User: The target is 3-hydroxylacyl-ACP dehydratase from Ottowia.

Target sequence: MSADTVFDAAAGQGRDWIAARIPHQGRMCLLDRVDRMSATESVCSAISHTDADNPLREGGRLGAACGIEYAAQAMALHGALAAQARQVPAPTMGFLVSVRSVALHVPRLDDVPGRLTVQARSDADNGDHSVYTFAISAEDGRPLVDGRAVVMLDAAPLVSS

Starting minibinder: SESIRRIILEIYRELNRIIEARGGRIMDPEINIIAVKDEEKGDPVIAVSIKLGLTREELEKMIERFEKLRDEEDDEETKAIISMLLARLRKQL

Predicted complex (target, then binder):
Amino acid sequence: MSADTVFDAAAGQGRDWIAARIPHQGRMCLLDRVDRMSATESVCSAISHTDADNPLREGGRLGAACGIEYAAQAMALHGALAAQARQVPAPTMGFLVSVRSVALHVPRLDDVPGRLTVQARSDADNGDHSVYTFAISAEDGRPLVDGRAVVMLDAAPLVSS
Amino acid sequence: SESIRRIILEIYRELNRIIEARGGRIMDPEINIIAVKDEEKGDPVIAVSIKLGLTREELEKMIERFEKLRDEEDDEETKAIISMLLARLRKQL
């Protein structure tokens, strides 16, 4: 199976398919559809921000900083598919190393009508870590949350000398 | 372990509380969350660093909340990670 076939097969897949490929289970799986997937980009949709029982809600509100978790799940899915396309084992431990340049354009997500678009673009992958630019937007294209992230893959960091 | 994910979730919740207290809609905040893995010791070591323009009062409230969370936590790994977070937050005072 070609690398393009791995990514192409993801398009249109639903929540159960996503949940099987990331560590986030049950209601912690925040994404519900893959809209587009490629070697460099993950575009997913979510409707879970409208769920009153969303596990990230506090005081009935889903605060905008929670958008970082939506992006993290899109990055995790992309990472799993990228490993599959390279015919290497999926990372056993992936860590979000940093999230930088975060812009929160709204204070909360739970009152945003329609589906969220969750985009993660891989800007660099050097075998030890991946760099992503991410964005979450409303159905009408209004920006909600964006930023950059670094994810550490299974490669061990340098140890102290 | 799931301890690290739980703590990151609590960081998101506290960030959201700060945003709400500042009057809601915030454009262009700087949020840096850093977690690292140190495999020399055989176990991962996670350090979370938040670099925001927090007021001293906001930072003190965040510290108090994580102190309370640690006091209520039964899991020793989770308590240790919260202690590392607290040490980093206190350095910013």

Advisor: Every structure and outcome here is a computer prediction, with nothing measured in a lab.

User: What happens with lysine in place of the binder's Tyr12, methionine in place of Asn16 and phenylalanine in place of Pro29?

Advisor: The prediction is about level, so the starting design stays. In the binder's first helix, Lys12 trades packing on target Ile68 and Glu69 for a salt bridge to Glu69, while Met16 keeps touching target Ala65 but loses two hydrogen bonds to the target backbone. Phe29, in the strand, leaves target Val102. The pose shifts, and gains may offset losses.

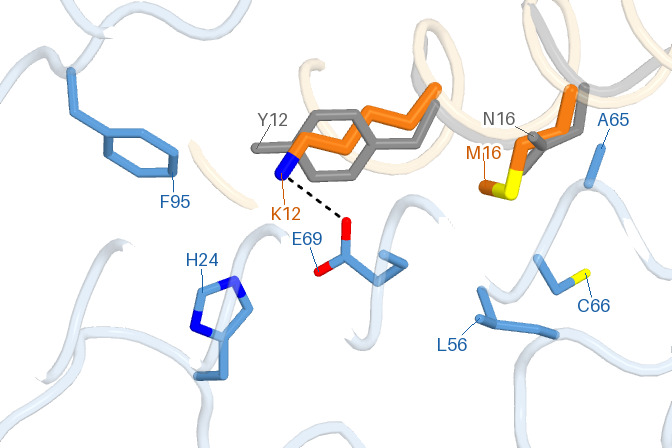
Methionine in place of Asn16 and lysine in place of Tyr12 near target Ala65 and Glu69, with the old binder overlaid on the new pose (old side chains gray, new orange, target blue). Dashes in these pictures mark polar contacts in a single prediction; a bond that most other predictions lack is treated as absent in the text.

User: What about tryptophan in place of Tyr12, glutamine in place of Glu20 and aspartate in place of Glu40?

Advisor: This mutant comes out behind, with no reliable pose. Neutral glutamine cannot keep Glu20's salt bridge to target Arg61, and tryptophan may crowd target Ile68.

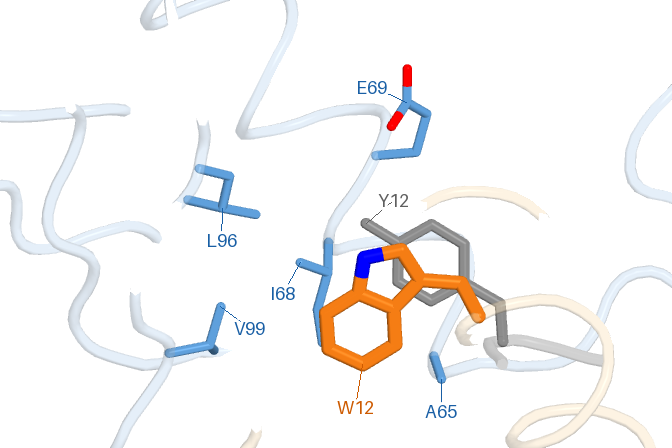
Tryptophan in place of Tyr12, with target Ile68 and Glu69.

User: And histidine in place of Asn16, with tyrosine in place of Glu20, Ile26 and Glu40?

Advisor: It falls far behind. Its placement is uncertain, but rings may fit poorly where Asn16 bonded to the target backbone and Glu20 paired with target Arg61.

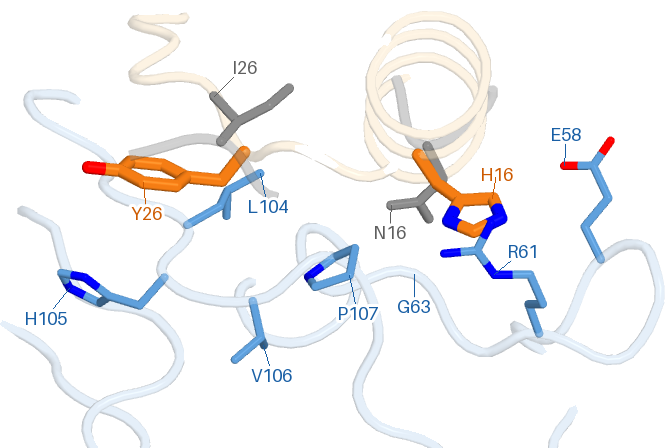
Histidine in place of Asn16 and tyrosine in place of Ile26, with target Gly63 and Leu104.

User: Glutamate in place of Arg5, lysine in place of Arg13, leucine in place of Ile33 and arginine in place of Lys61?

Advisor: The prediction puts it behind, without a trustworthy pose. Arg5, early in the first helix, formed a salt bridge with target Glu69, which glutamate would probably repel.

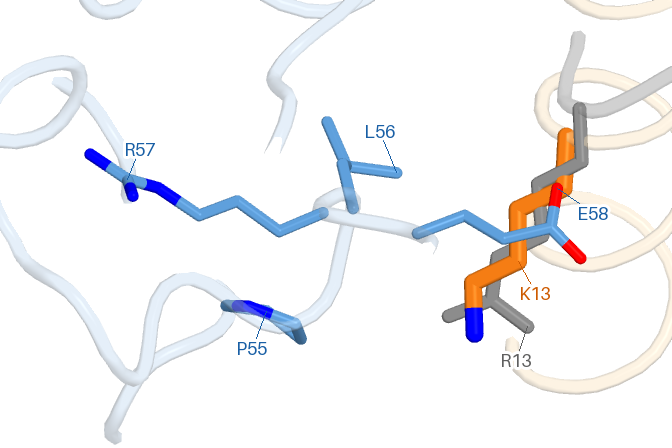
Lysine in place of Arg13, with target Pro55 and Glu58.

User: How about glutamine in place of Arg17, alanine in place of Arg25, valine in place of Met27 and leucine in place of Ile46?

Advisor: Also behind, and not placed with confidence. Only Arg17 had a steady contact, a salt bridge to target Glu58, so losing that charge may matter.

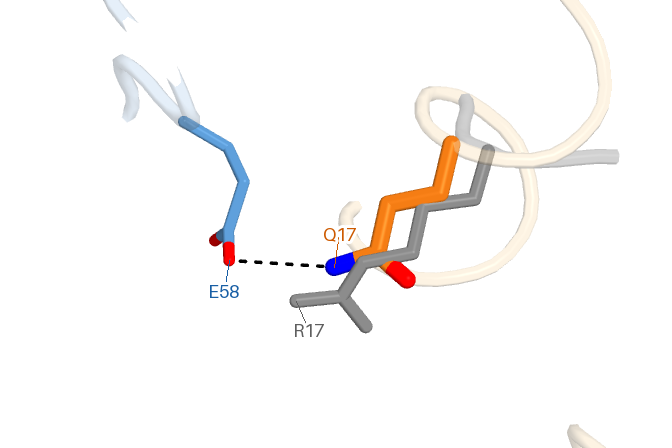
Glutamine in place of Arg17, with target Glu58.

User: Leucine in place of Arg5, isoleucine in place of Lys37, arginine in place of Glu40 and threonine in place of Pro44?

Advisor: This one trails by a wide margin and finds no dependable pose. Leucine cannot keep the salt bridge to target Glu69, though the three loop changes, including that of Glu40 beside target Val159, may contribute.

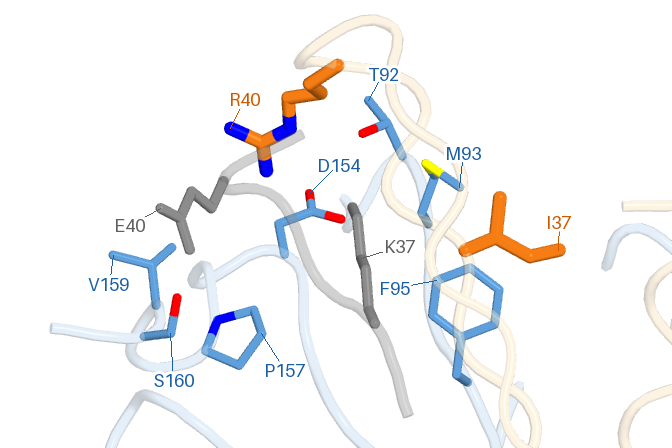
Isoleucine in place of Lys37 and arginine in place of Glu40, overlaid on the earlier pose near target Met93 and Val159.

User: Asparagine in place of Arg5, tyrosine in place of Ile26 and leucine in place of Glu30?

Advisor: It comes out behind, its position unresolved. Short, neutral asparagine probably cannot match Arg5's contacts with target His24 and Glu69. The two strand residues had little or no contact.

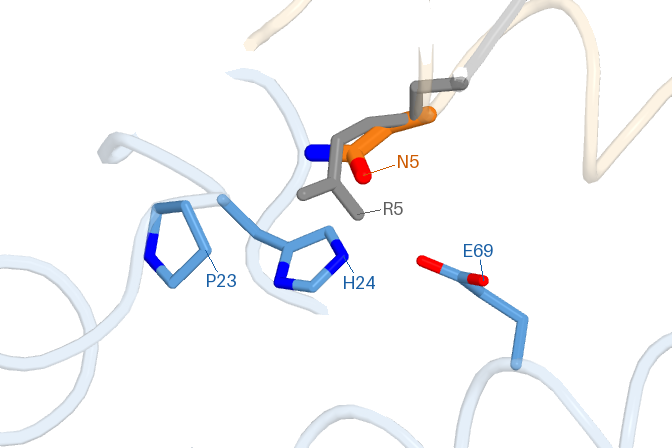
Asparagine in place of Arg5, with target His24 and Glu69.

User: Leucine in place of Gly24 and aspartate in place of Asn32?

Advisor: Behind in the prediction, with an uncertain pose. The originals only grazed target Pro107 and Arg100, so contacts don't explain it. The loop may need glycine's flexibility.

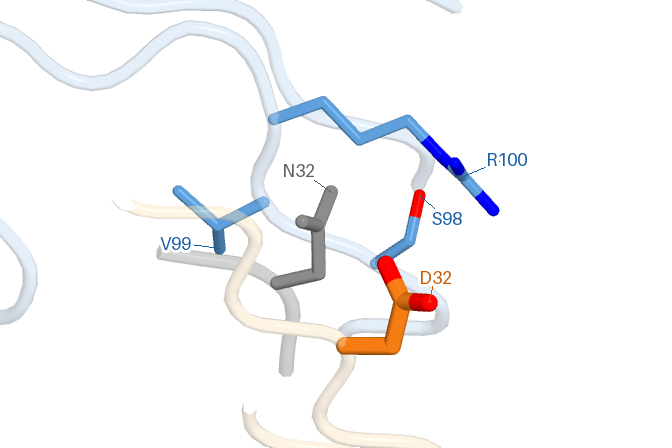
Aspartate in place of Asn32, overlaid on the earlier pose near target Arg100.

User: Lysine in place of Arg25, methionine in place of Ile31 and proline in place of Asn32?

Advisor: It drops far behind, with no convincing pose. These residues hardly touched the target, but proline lacks a backbone NH and may distort the binder's strand.

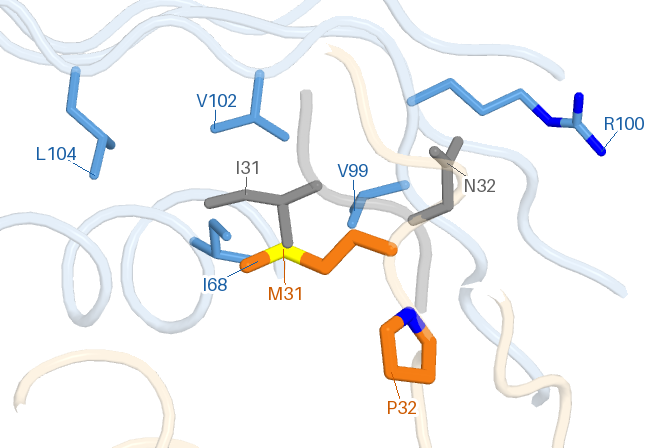
Methionine in place of Ile31 and proline in place of Asn32, with target Val99 and Arg100.

User: Leucine in place of Asn16, aspartate in place of Glu20, tyrosine in place of Gly24 and valine in place of Ile46?

Advisor: The mutant lands far behind and cannot be placed reliably. Leucine's side chain cannot hydrogen-bond to the backbone of target Ala64 and Ala65, and aspartate may fall short of target Arg61.

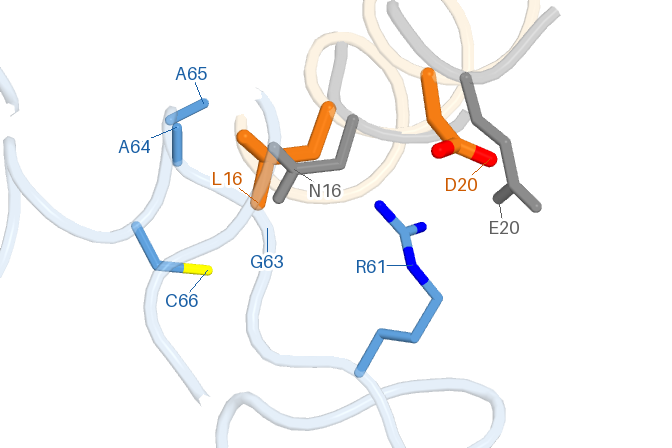
Leucine in place of Asn16 and aspartate in place of Glu20, overlaid on the earlier pose near target Arg61 and Ala65.

User: Tryptophan in place of Ile8, with leucine in place of Ile19 and Ile33?

Advisor: This comes out far ahead and becomes the best design so far. Ile8, in the first helix, had no steady contact. Trp8 lies against target Leu96, Ser98 and Val99 and hydrogen-bonds to Leu96's backbone, so its large ring and NH seem to suit that strand. As the pose shifts, Leu19 moves from target Leu104 to Pro107, and Leu33 gains a backbone bond with target Val99. No change can be credited alone.

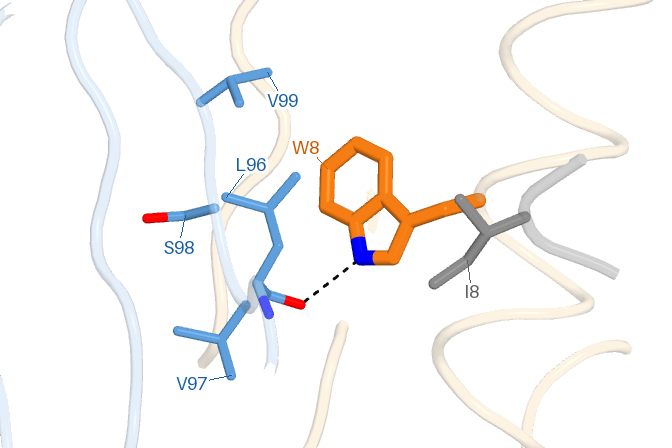
Tryptophan in place of Ile8, with target Leu96, Ser98 and Val99.

User: On that design, serine in place of Leu9, methionine in place of Ile31 and arginine in place of Leu33?

Advisor: It falls far behind, losing any clear pose. Ile31 rested on target Val102 and Leu33 bonded to target Val99, so the changes may disturb the binder's fit along that strand.

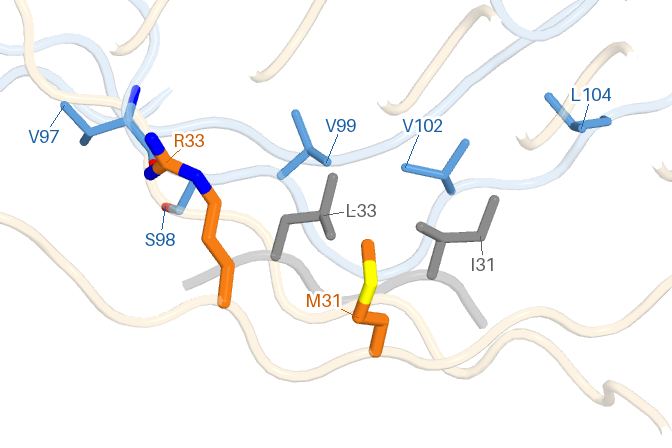
Methionine in place of Ile31 and arginine in place of Leu33, overlaid on the earlier pose near target Val99 and Val102.

User: Phenylalanine in place of Leu9 and isoleucine in place of Pro29?

Advisor: The pair comes out ahead and is carried forward. Leu9 only brushed target Met28 and Leu56, whereas the larger Phe9 packs against both and Glu69. Pro29 had little contact, but Ile29 forms backbone bonds with target Ser101 and Val102 and nestles against Val102 and Leu104. Restoring a backbone NH plausibly helps the strands pair. The pose shifts, and binder Ile26 also bonds to target Leu104's backbone.

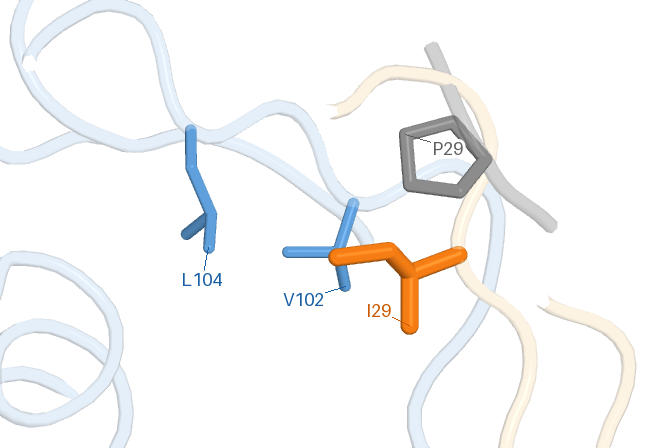
Isoleucine in place of Pro29 near target Val102 and Leu104, with the old binder overlaid on the new pose.

User: Asparagine in place of Tyr12, isoleucine in place of Arg13, alanine in place of Glu20 and glutamate in place of Asp28?

Advisor: The prediction leaves it far behind the best design so far, with its pose in doubt. The helix gives up a ring against target Ile68 and Glu69, a positive charge beside Glu58 and the salt bridge to Arg61, probably too much together.

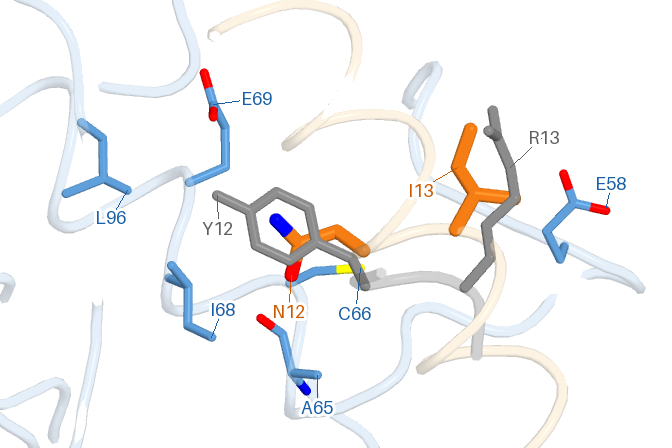
Asparagine in place of Tyr12 and isoleucine in place of Arg13, with target Glu58, Ile68 and Glu69.

User: Threonine in place of Asn16, tryptophan in place of Gly24, and tyrosine in place of Asp28 and Ile31?

Advisor: Far behind, with no settled pose. Threonine may not reach Asn16's partners, and bulky rings could disrupt the loop or the backbone pairing of Asp28 and Ile31 with target Val102 and Val99.

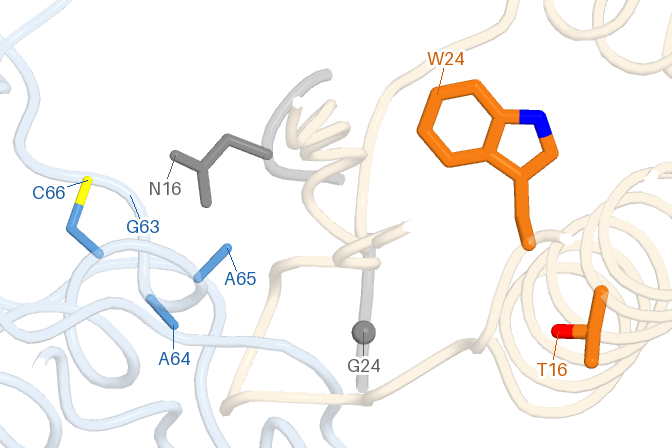
Threonine in place of Asn16 and tryptophan in place of Gly24, overlaid on the earlier pose near target Ala64 and Ala65.

User: Lysine in place of Arg5 and Met27, valine in place of Leu15 and alanine in place of Ile82?

Advisor: This mutant moves ahead, becoming the best design so far. Lys5 hydrogen-bonds to target His24, which Arg5 by now only skimmed. Val15 keeps the contact with target Ala65, Lys27 loses methionine's packing on target Ala103 and His105, and position 82, in the third helix, stays off the interface. New bonds from binder Arg25 and Ile34 to the backbone of target His105 and Val97 may also help.

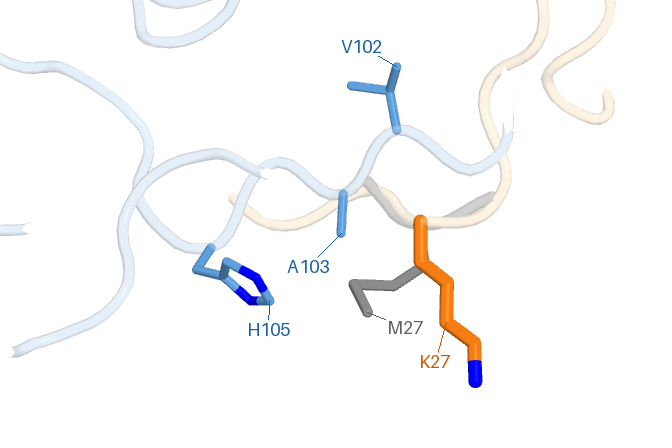
Lysine in place of Met27, with target Ala103 and His105.

User: Glutamine in place of Asn16, glutamate in place of Arg25 and valine in place of Ile26?

Advisor: It comes out far behind. Gln16 still touches target Gly63 but loses the bonds to Ala64 and Ala65, perhaps because it is too long. Glu25 still hydrogen-bonds to target His105, though no longer to its backbone, and Val26 keeps its pairing with target Leu104. Binder Glu39 also loses its salt bridge to target Arg100.

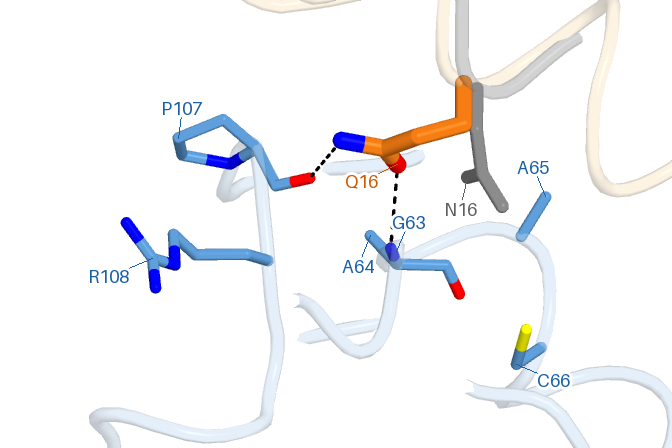
Glutamine in place of Asn16, with target Gly63, Ala64 and Ala65.

User: Which design is best overall?

Advisor: The one carrying Lys5, Trp8, Phe9, Val15, Leu19, Lys27, Ile29, Leu33 and Ala82, which is far ahead of the start and has a confidently predicted interface.

Its sequence: SESIKRIWFEIYREVNRILEARGGRIKDIEINLIAVKDEEKGDPVIAVSIKLGLTREELEKMIERFEKLRDEEDDEETKAIASMLLARLRKQL

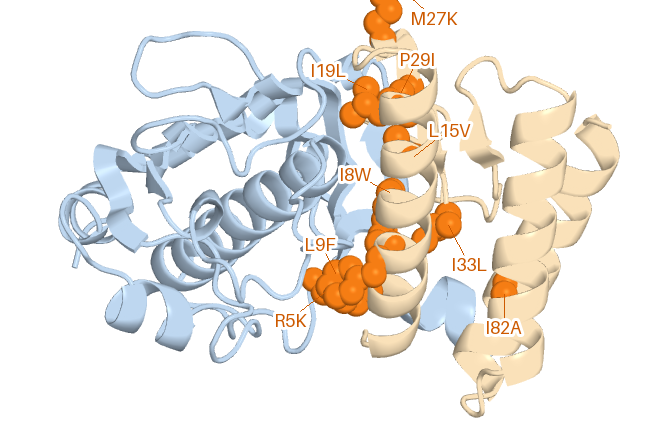
The final complex, target pale blue and binder pale orange, with changed side chains as orange spheres.

User: What does this target want from a binder?

Advisor: The predictions favor a helix and a strand working together. The helix carries aromatics: Trp8 against target residues 96 to 99, Phe9 against Met28 and Leu56, and Tyr12 against Ile68 and Glu69. Binder Asn16 bonds to the target backbone at Ala64 and Ala65, while Lys5, Arg13 and Glu20 meet target His24, Glu58 and Arg61.

Binder residues 26 to 34 pair with the target backbone from Val97 to Leu104, with hydrophobic, branched side chains at 29, 31 and 34. Beyond them, binder Glu39 forms salt bridges with target Arg100 and Arg148.

Because changes came in groups, the cautions are inferences. The predictions favor avoiding proline in the strand, bulk at Gly24 and loss of the helix's charge pairs. Replacing Asn16 also looks risky, although the mutant with methionine there held level.